User: How can a minibinder cover greasy side chains while satisfying the charged and polar groups around them? That is the problem on this face of PTS sugar transporter subunit IIA from Bacillaceae.

Target: MTTTNRLLSPNQIRLNQSVSSQQKVFELIGRMAVEAGIASSAALVAEGLKQRELESTTGFQDGFAIPHTQNEAIESPGIIIVKSNEGIEWNSLDGKPAQFFIALLIPKEESGNTHIQALASLSRMLIREENRRALLHAVDEVEVLSKISEALEQ

Starting binder: REEEYKRGLQRILDKYVALGDEDGFVEARTDYVMAAVAAHPDDFDMTISLYVDFFGMFVYKMNQ

Structure prediction before any mutation:
Amino acid sequence: MTTTNRLLSPNQIRLNQSVSSQQKVFELIGRMAVEAGIASSAALVAEGLKQRELESTTGFQDGFAIPHTQNEAIESPGIIIVKSNEGIEWNSLDGKPAQFFIALLIPKEESGNTHIQALASLSRMLIREENRRALLHAVDEVEVLSKISEALEQ
Amino acid sequence: REEEYKRGLQRILDKYVALGDEDGFVEARTDYVMAAVAAHPDDFDMTISLYVDFFGMFVYKMNQ
Repeated sequence: MTTTNRLLSPNQIRLNQSVSSQQKVFELIGRMAVEAGIASSAALVAEGLKQRELESTTGFQDGFAIPHTQNEAIESPGIIIVKSNEGIEWNSLDGKPAQFFIALLIPKEESGNTHIQALASLSRMLIREENRRALLHAVDEVEVLSKISEALEQ
Repeated sequence: REEEYKRGLQRILDKYVALGDEDGFVEARTDYVMAAVAAHPDDFDMTISLYVDFFGMFVYKMNQ
């Protein structure tokens, strides 16, 4: 089962999306999660992302945010990536709208190191401004997939 | 227990912001959270949230 063991597949990345609000971003992520076979309910995924975001913003710098949720609708771990055409109000730490969303979807029963290791790998990549800039200016989903997959392998 | 985790992560944040050491921050934060989850697996959701929060704060501070 070589094609379904990864946290990220091509159908989990969508650039150039015409979404205009935080709720629309969460709804899109939920639909993508169901379509990718990661989750059983788009609505429950979107609700979980919303509830987590209400606790504190996941938007941190230059249009990047890491929305995430652990809930019962998520059946396997996964990453969903969305880039919106418009900047979206996210109450980000730097005061800028969010545009590039790296969503982490975690099953309810998860308590192992796999997600922490994936986050560590993403952190090593995202902490560098040049990598954030490359992701933000990527022209297609293949370029994003390549960059994120390379990071996750390290 | 959440406040204890926040204080620990804040100490790590302050240290590595002062040092300007990005790699050290990622390693120390990861070690801290992995130890917390090992000791208290029921805290997993909370520790992931704090992991993301403190990563964002570090990146923000380093870009000021």

Reply: The binder lays its second and third helices across target Phe60, Ile66, Ile116, Leu119 and Ile127, with salt bridges to target Arg52 and Arg128. All structures and outcomes here are computed and would need experiments to confirm them. Each variant edits the parent sequence, the best binder so far; contact partners are the target's residues.

User: Binder Glu22, in helix 2, touches target Ile127. Does Glu22→Thr weaken or strengthen the grip?

Reply: It weakens the predicted grip, so glutamate stays. Threonine still touches Ile127, leaving the loss unexplained.

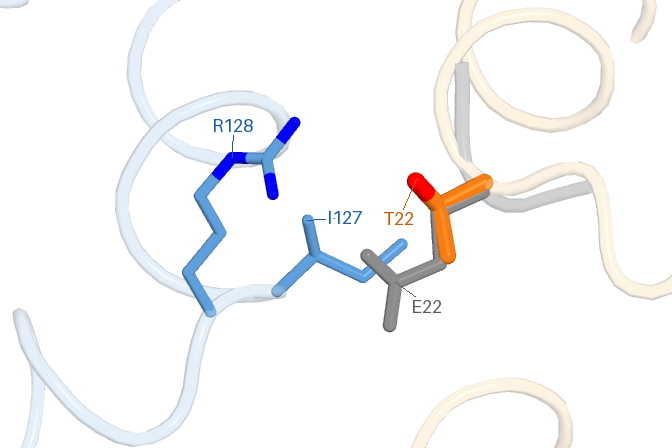
Glu22→Thr beside Ile127 and Arg128, with the old side chain gray, the new orange and target residues blue. Only one of the repeated predictions is pictured each time, with dashes for its possible hydrogen bonds; some don't hold up in repeat predictions, and the text doesn't count them.

User: Asp53 pairs with Arg52 and hydrogen-bonds to Ser56; Phe25 grazes Ile127, and Gly56 grazes Phe60 and Leu93. Is Phe25→Trp/Asp53→Thr/Gly56→Pro tolerated?

Reply: No, predicted affinity falls sharply, and no reliable binding arrangement emerges. Proline may disrupt helix 3, and threonine cannot form the salt bridge, but the effects are inseparable.

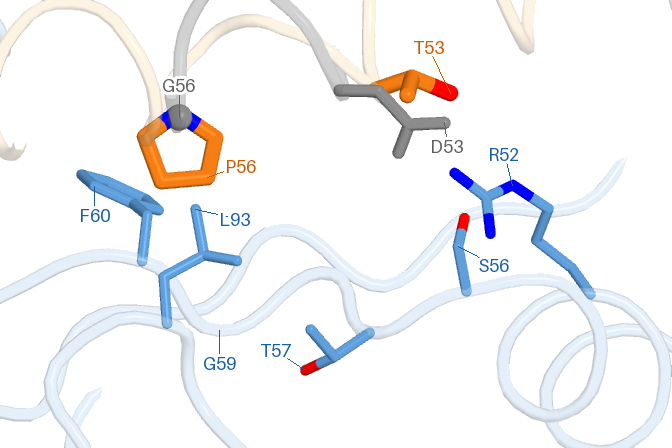
Gly56→Pro/Asp53→Thr overlaid on the parent's pose, near target Arg52, Ser56, Phe60 and Leu93.

User: Tyr51 meets Leu119 and Ala120's backbone; Phe55 nestles among Phe60, Ile66, Ser123, Leu126 and Ile127; Tyr60 touches Leu93 and Asp94. Could Tyr51→Val/Phe55→His/Tyr60→Met weaken the interaction?

Reply: Yes, a large loss is predicted, with no dependable complex. Stripping hydrophobic aromatic surface from helix 3 plausibly undermines its packing.

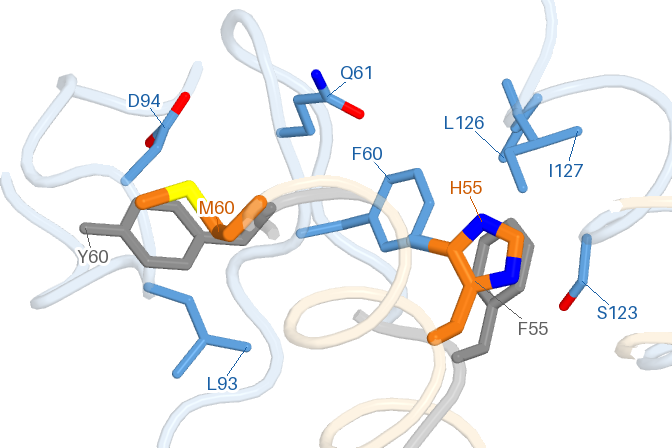
Phe55→His/Tyr60→Met near target Phe60, Leu93, Leu126 and Ile127.

User: Ser49, in helix 3, hydrogen-bonds to Arg52 and His68. Predict the consequence of Ser49→His for engagement.

Reply: Stronger engagement is expected, and this becomes the parent sequence. Histidine gives up His68, rests against Arg52 with a backbone hydrogen bond, and bonds to Glu55. A longer polar side chain may fit this charged patch better.

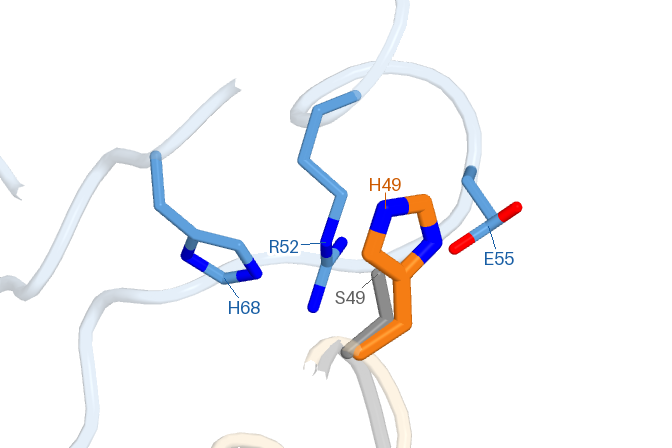
Ser49→His with target Arg52, Glu55 and His68.

User: Tyr51 lies against Leu119 and Ala120, Val59 against Phe60, Gln61 and Ile127, and Asn63 against Gln61. Does Tyr51→Arg/Val59→Ala/Asn63→Gln loosen or tighten the grip?

Reply: It greatly loosens the predicted grip, and the binder's placement becomes uncertain. Charge beside Leu119 and reduced packing from alanine could both contribute.

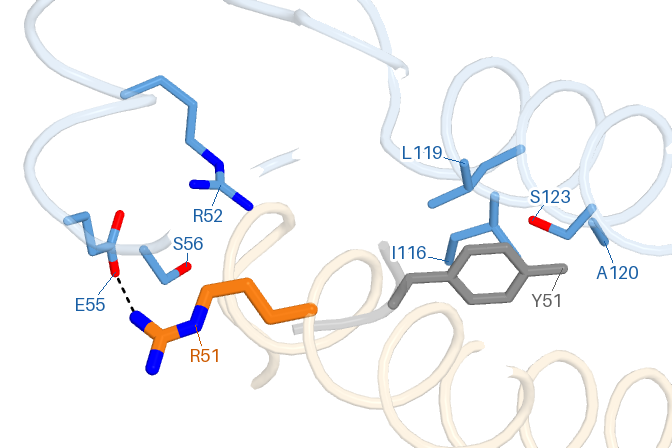
Tyr51→Arg near target Leu119, Ala120 and Ser123.

User: Asp45 rests on Gln70. Is Asp45→Lys tolerated without loss of affinity?

Reply: Yes, computed affinity is about unchanged, and the parent sequence stays. Lysine only brushes Gln70, suggesting a peripheral position where charge matters little.

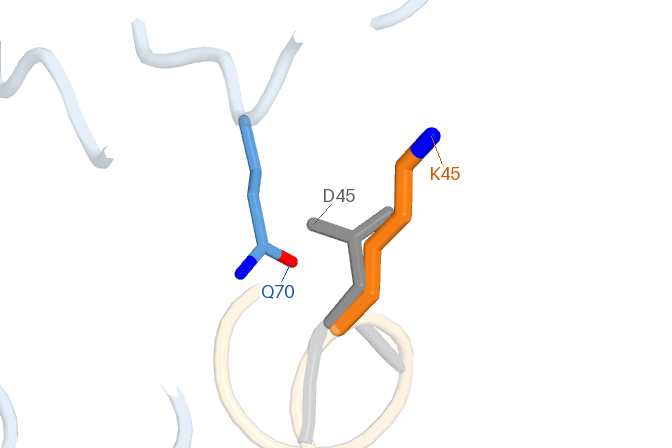
Asp45→Lys beside target Gln70.

User: Binder Val52 sits against Ile66, His68 and Leu119. Could Val52→Tyr weaken the interaction?

Reply: Yes, it is predicted to weaken it greatly. Tyrosine keeps those neighbors and reaches Leu104, but its ring probably crowds a space suited to valine.

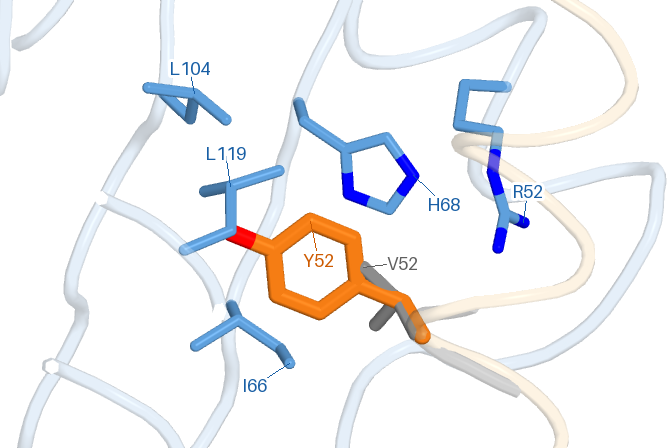
Val52→Tyr among target Ile66, His68, Leu104 and Leu119.

User: Glu22 now pairs with Arg128 and, like Phe58, touches Ile127; Phe44 contacts Gln70, Ile106, Glu110, Ser111 and Ile116. What does Glu22→Ile/Phe44→His/Phe58→Trp do to engagement?

Reply: Much weaker engagement is predicted. Both Ile127 contacts survive, but the salt bridge disappears, and His44 keeps only Glu110 and a hydrogen bond to Gln70. Lost charge pairing and hydrophobic cover may share the blame.

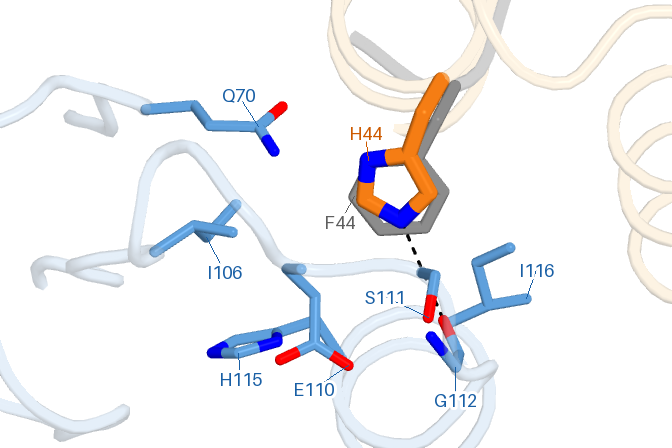
Phe44→His near target Gln70, Ile106, Glu110 and Ile116.

User: Given those Ile127 and Arg128 contacts, does Glu22→Val alone weaken or strengthen the grip?

Reply: It weakens the modelled grip. Valine retains Ile127 but, like threonine, seems too short to reach Arg128.

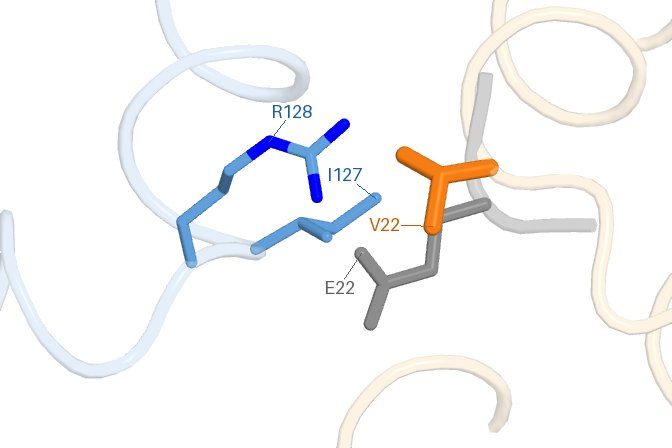
Glu22→Val beside target Ile127 and Arg128.

User: Arg29 hydrogen-bonds to Ser123, Met34 touches Asn113 and Ile116, and Asp45 meets Gln70. Is Arg29→Leu/Met34→Glu/Asp45→Lys tolerated?

Reply: Yes, predicted affinity even improves, so all three enter the parent sequence. Glu34 keeps methionine's partners and hydrogen-bonds to Gln117. Leu29 has no lasting contact, Lys45 skims Gln70, and binder Tyr51 loses its bond to Ala120's backbone. Since Asp45→Lys alone is neutral, the gain probably involves one or both helix 2 edits.

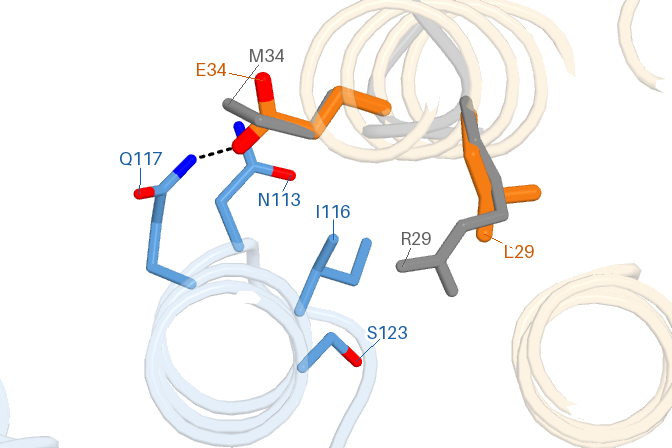
Met34→Glu/Arg29→Leu with target Asn113, Ile116, Gln117 and Ser123.

User: Glu34 now meets Asn113, Ile116 and Gln117. Could Glu34→Ile weaken the interaction?

Reply: Unlikely; predicted binding stays similar, and glutamate remains. Isoleucine preserves the packing without the Gln117 hydrogen bond, so that bond appears dispensable.

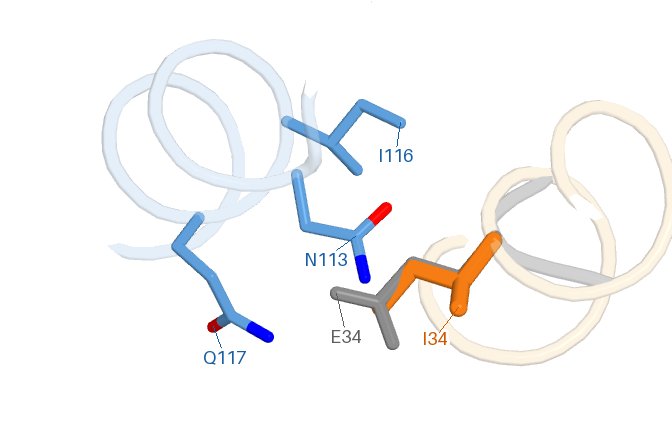
Glu34→Ile beside target Asn113, Ile116 and Gln117.

User: Val37 touches Ile116, Ile48 touches Leu119, and Phe55 occupies the patch around Phe60 and Leu126. Predict the consequence of Val37→Met/Ile48→Val/Phe55→Val.

Reply: Weaker engagement is expected. Met37 keeps Ile116, but Val48 makes only glancing contacts and Val55 retains just Ser123. The smaller side chains probably leave hydrophobic space unfilled.

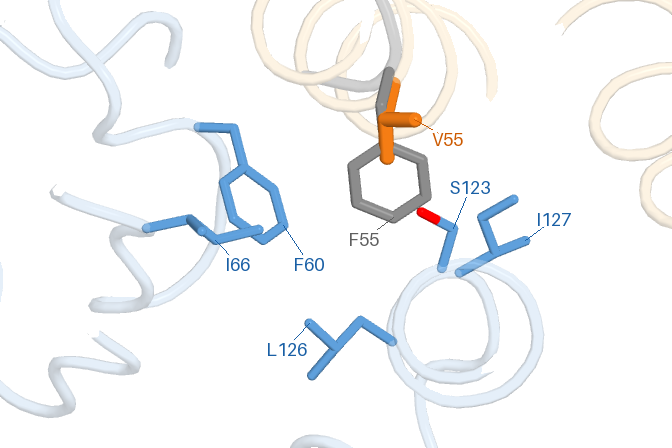
Phe55→Val among target Phe60, Ile66, Ser123, Leu126 and Ile127.

User: Glu22 still contacts Ile127 and Arg128. Does Glu22→Tyr weaken or strengthen the grip?

Reply: Neither; the computed grip is essentially unchanged, and glutamate stays. Tyrosine lies against both partners, suggesting that packing against Arg128 can replace the salt bridge.

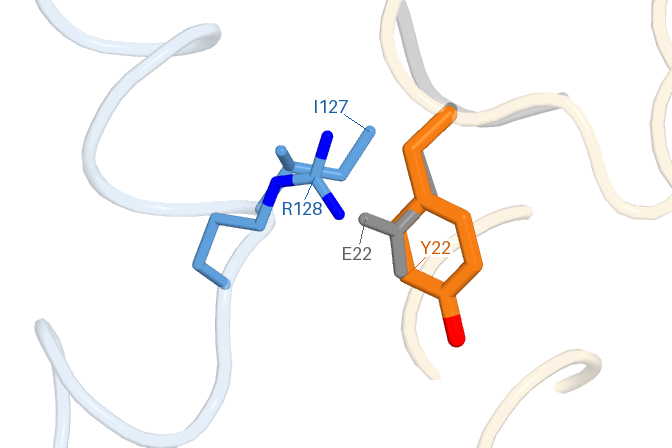
Glu22→Tyr beside target Ile127 and Arg128.

User: Arg7, in helix 1, has no stable partner; Lys45 skims Gln70; His49 bonds to Arg52 and Glu55. Is Arg7→Lys/Lys45→Glu/His49→Asn tolerated?

Reply: Yes, with similar predicted affinity, though none is carried forward. Lys7 stays uninvolved, Glu45 rests on Gln70, and Asn49 bonds to Arg52 and His68. Asparagine shares histidine's backbone bond to Arg52, which may matter more than reaching Glu55.

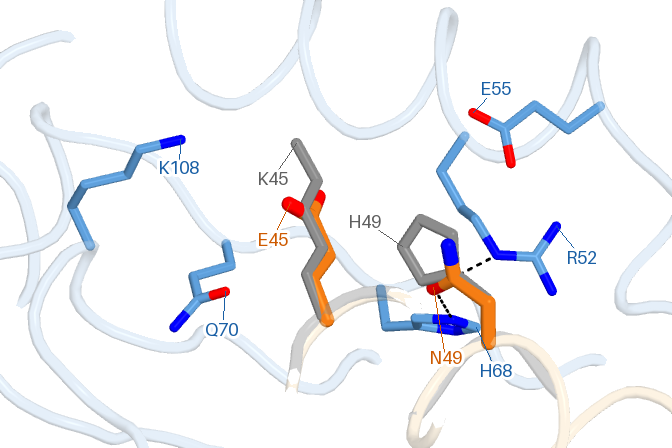
His49→Asn/Lys45→Glu near target Arg52, Glu55, His68 and Gln70.

User: Val37, in helix 2, leans on Ile116. Could Val37→Leu weaken the interaction?

Reply: Unlikely; it is expected to stay similar, so valine remains. Leucine only grazes Ile116 and its neighbors, while binder Ile48 trades Leu119 for Ile106 and Ile116, perhaps compensating.

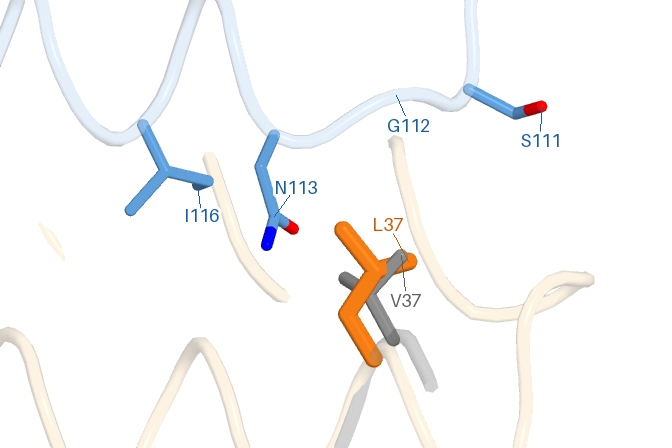
Val37→Leu near target Ser111, Gly112, Asn113 and Ile116.

User: Thr30 touches Ala120, His49 bonds to Arg52 and Glu55, and Asp53 to Arg52 and Ser56. What does Thr30→Met/His49→Trp/Asp53→His do to engagement?

Reply: Far weaker engagement is predicted, without a trustworthy bound structure. Added bulk and the missing carboxylate may dismantle the polar network around Arg52.

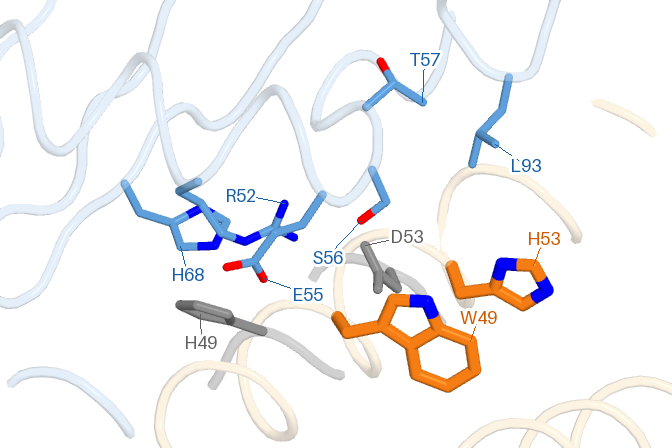
Asp53→His/His49→Trp near target Arg52, Glu55, Ser56 and His68.

User: Which design fares best overall?

Reply: The one carrying Arg29→Leu/Met34→Glu/Asp45→Lys/Ser49→His, predicted to bind far better than the start, with a confidently modelled interface.

Its sequence: REEEYKRGLQRILDKYVALGDEDGFVEALTDYVEAAVAAHPDDFKMTIHLYVDFFGMFVYKMNQ

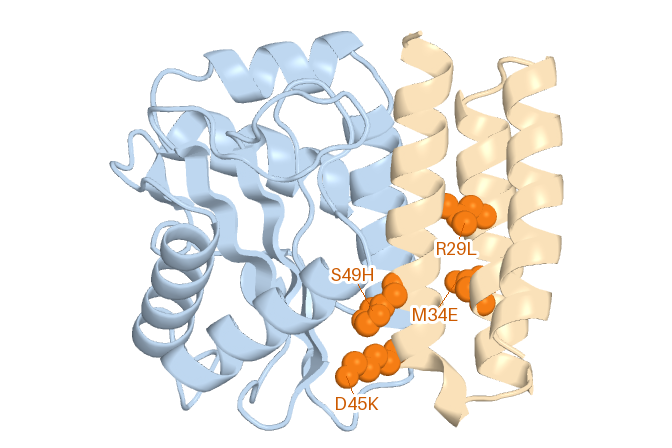
The whole complex, with the target pale blue, the binder pale orange and changed side chains as orange spheres.

User: What does this target want from a binder?

Reply: The predictions favor a hydrophobic face on helix 3: compact Val52 against target Ile66 and Leu119, aromatic Phe44, Tyr51 and Phe55, and aliphatic Ile48 and Val59. Beside it, they favor histidine or asparagine at binder position 49 and acidic Asp53, both facing target Arg52. Among these, only positions 49 and 52 are edited singly, so the other preferences are less certain.

On helix 2, position 22 does best with a side chain that reaches target Arg128, such as glutamate or tyrosine, and Leu29 works alongside either glutamate or isoleucine at 34. Positions 37 and 45 appear forgiving. The predictions discourage short branched residues at 22, a bulky ring at 52, and combinations that strip the aromatics, replace Asp53 or put proline in helix 3.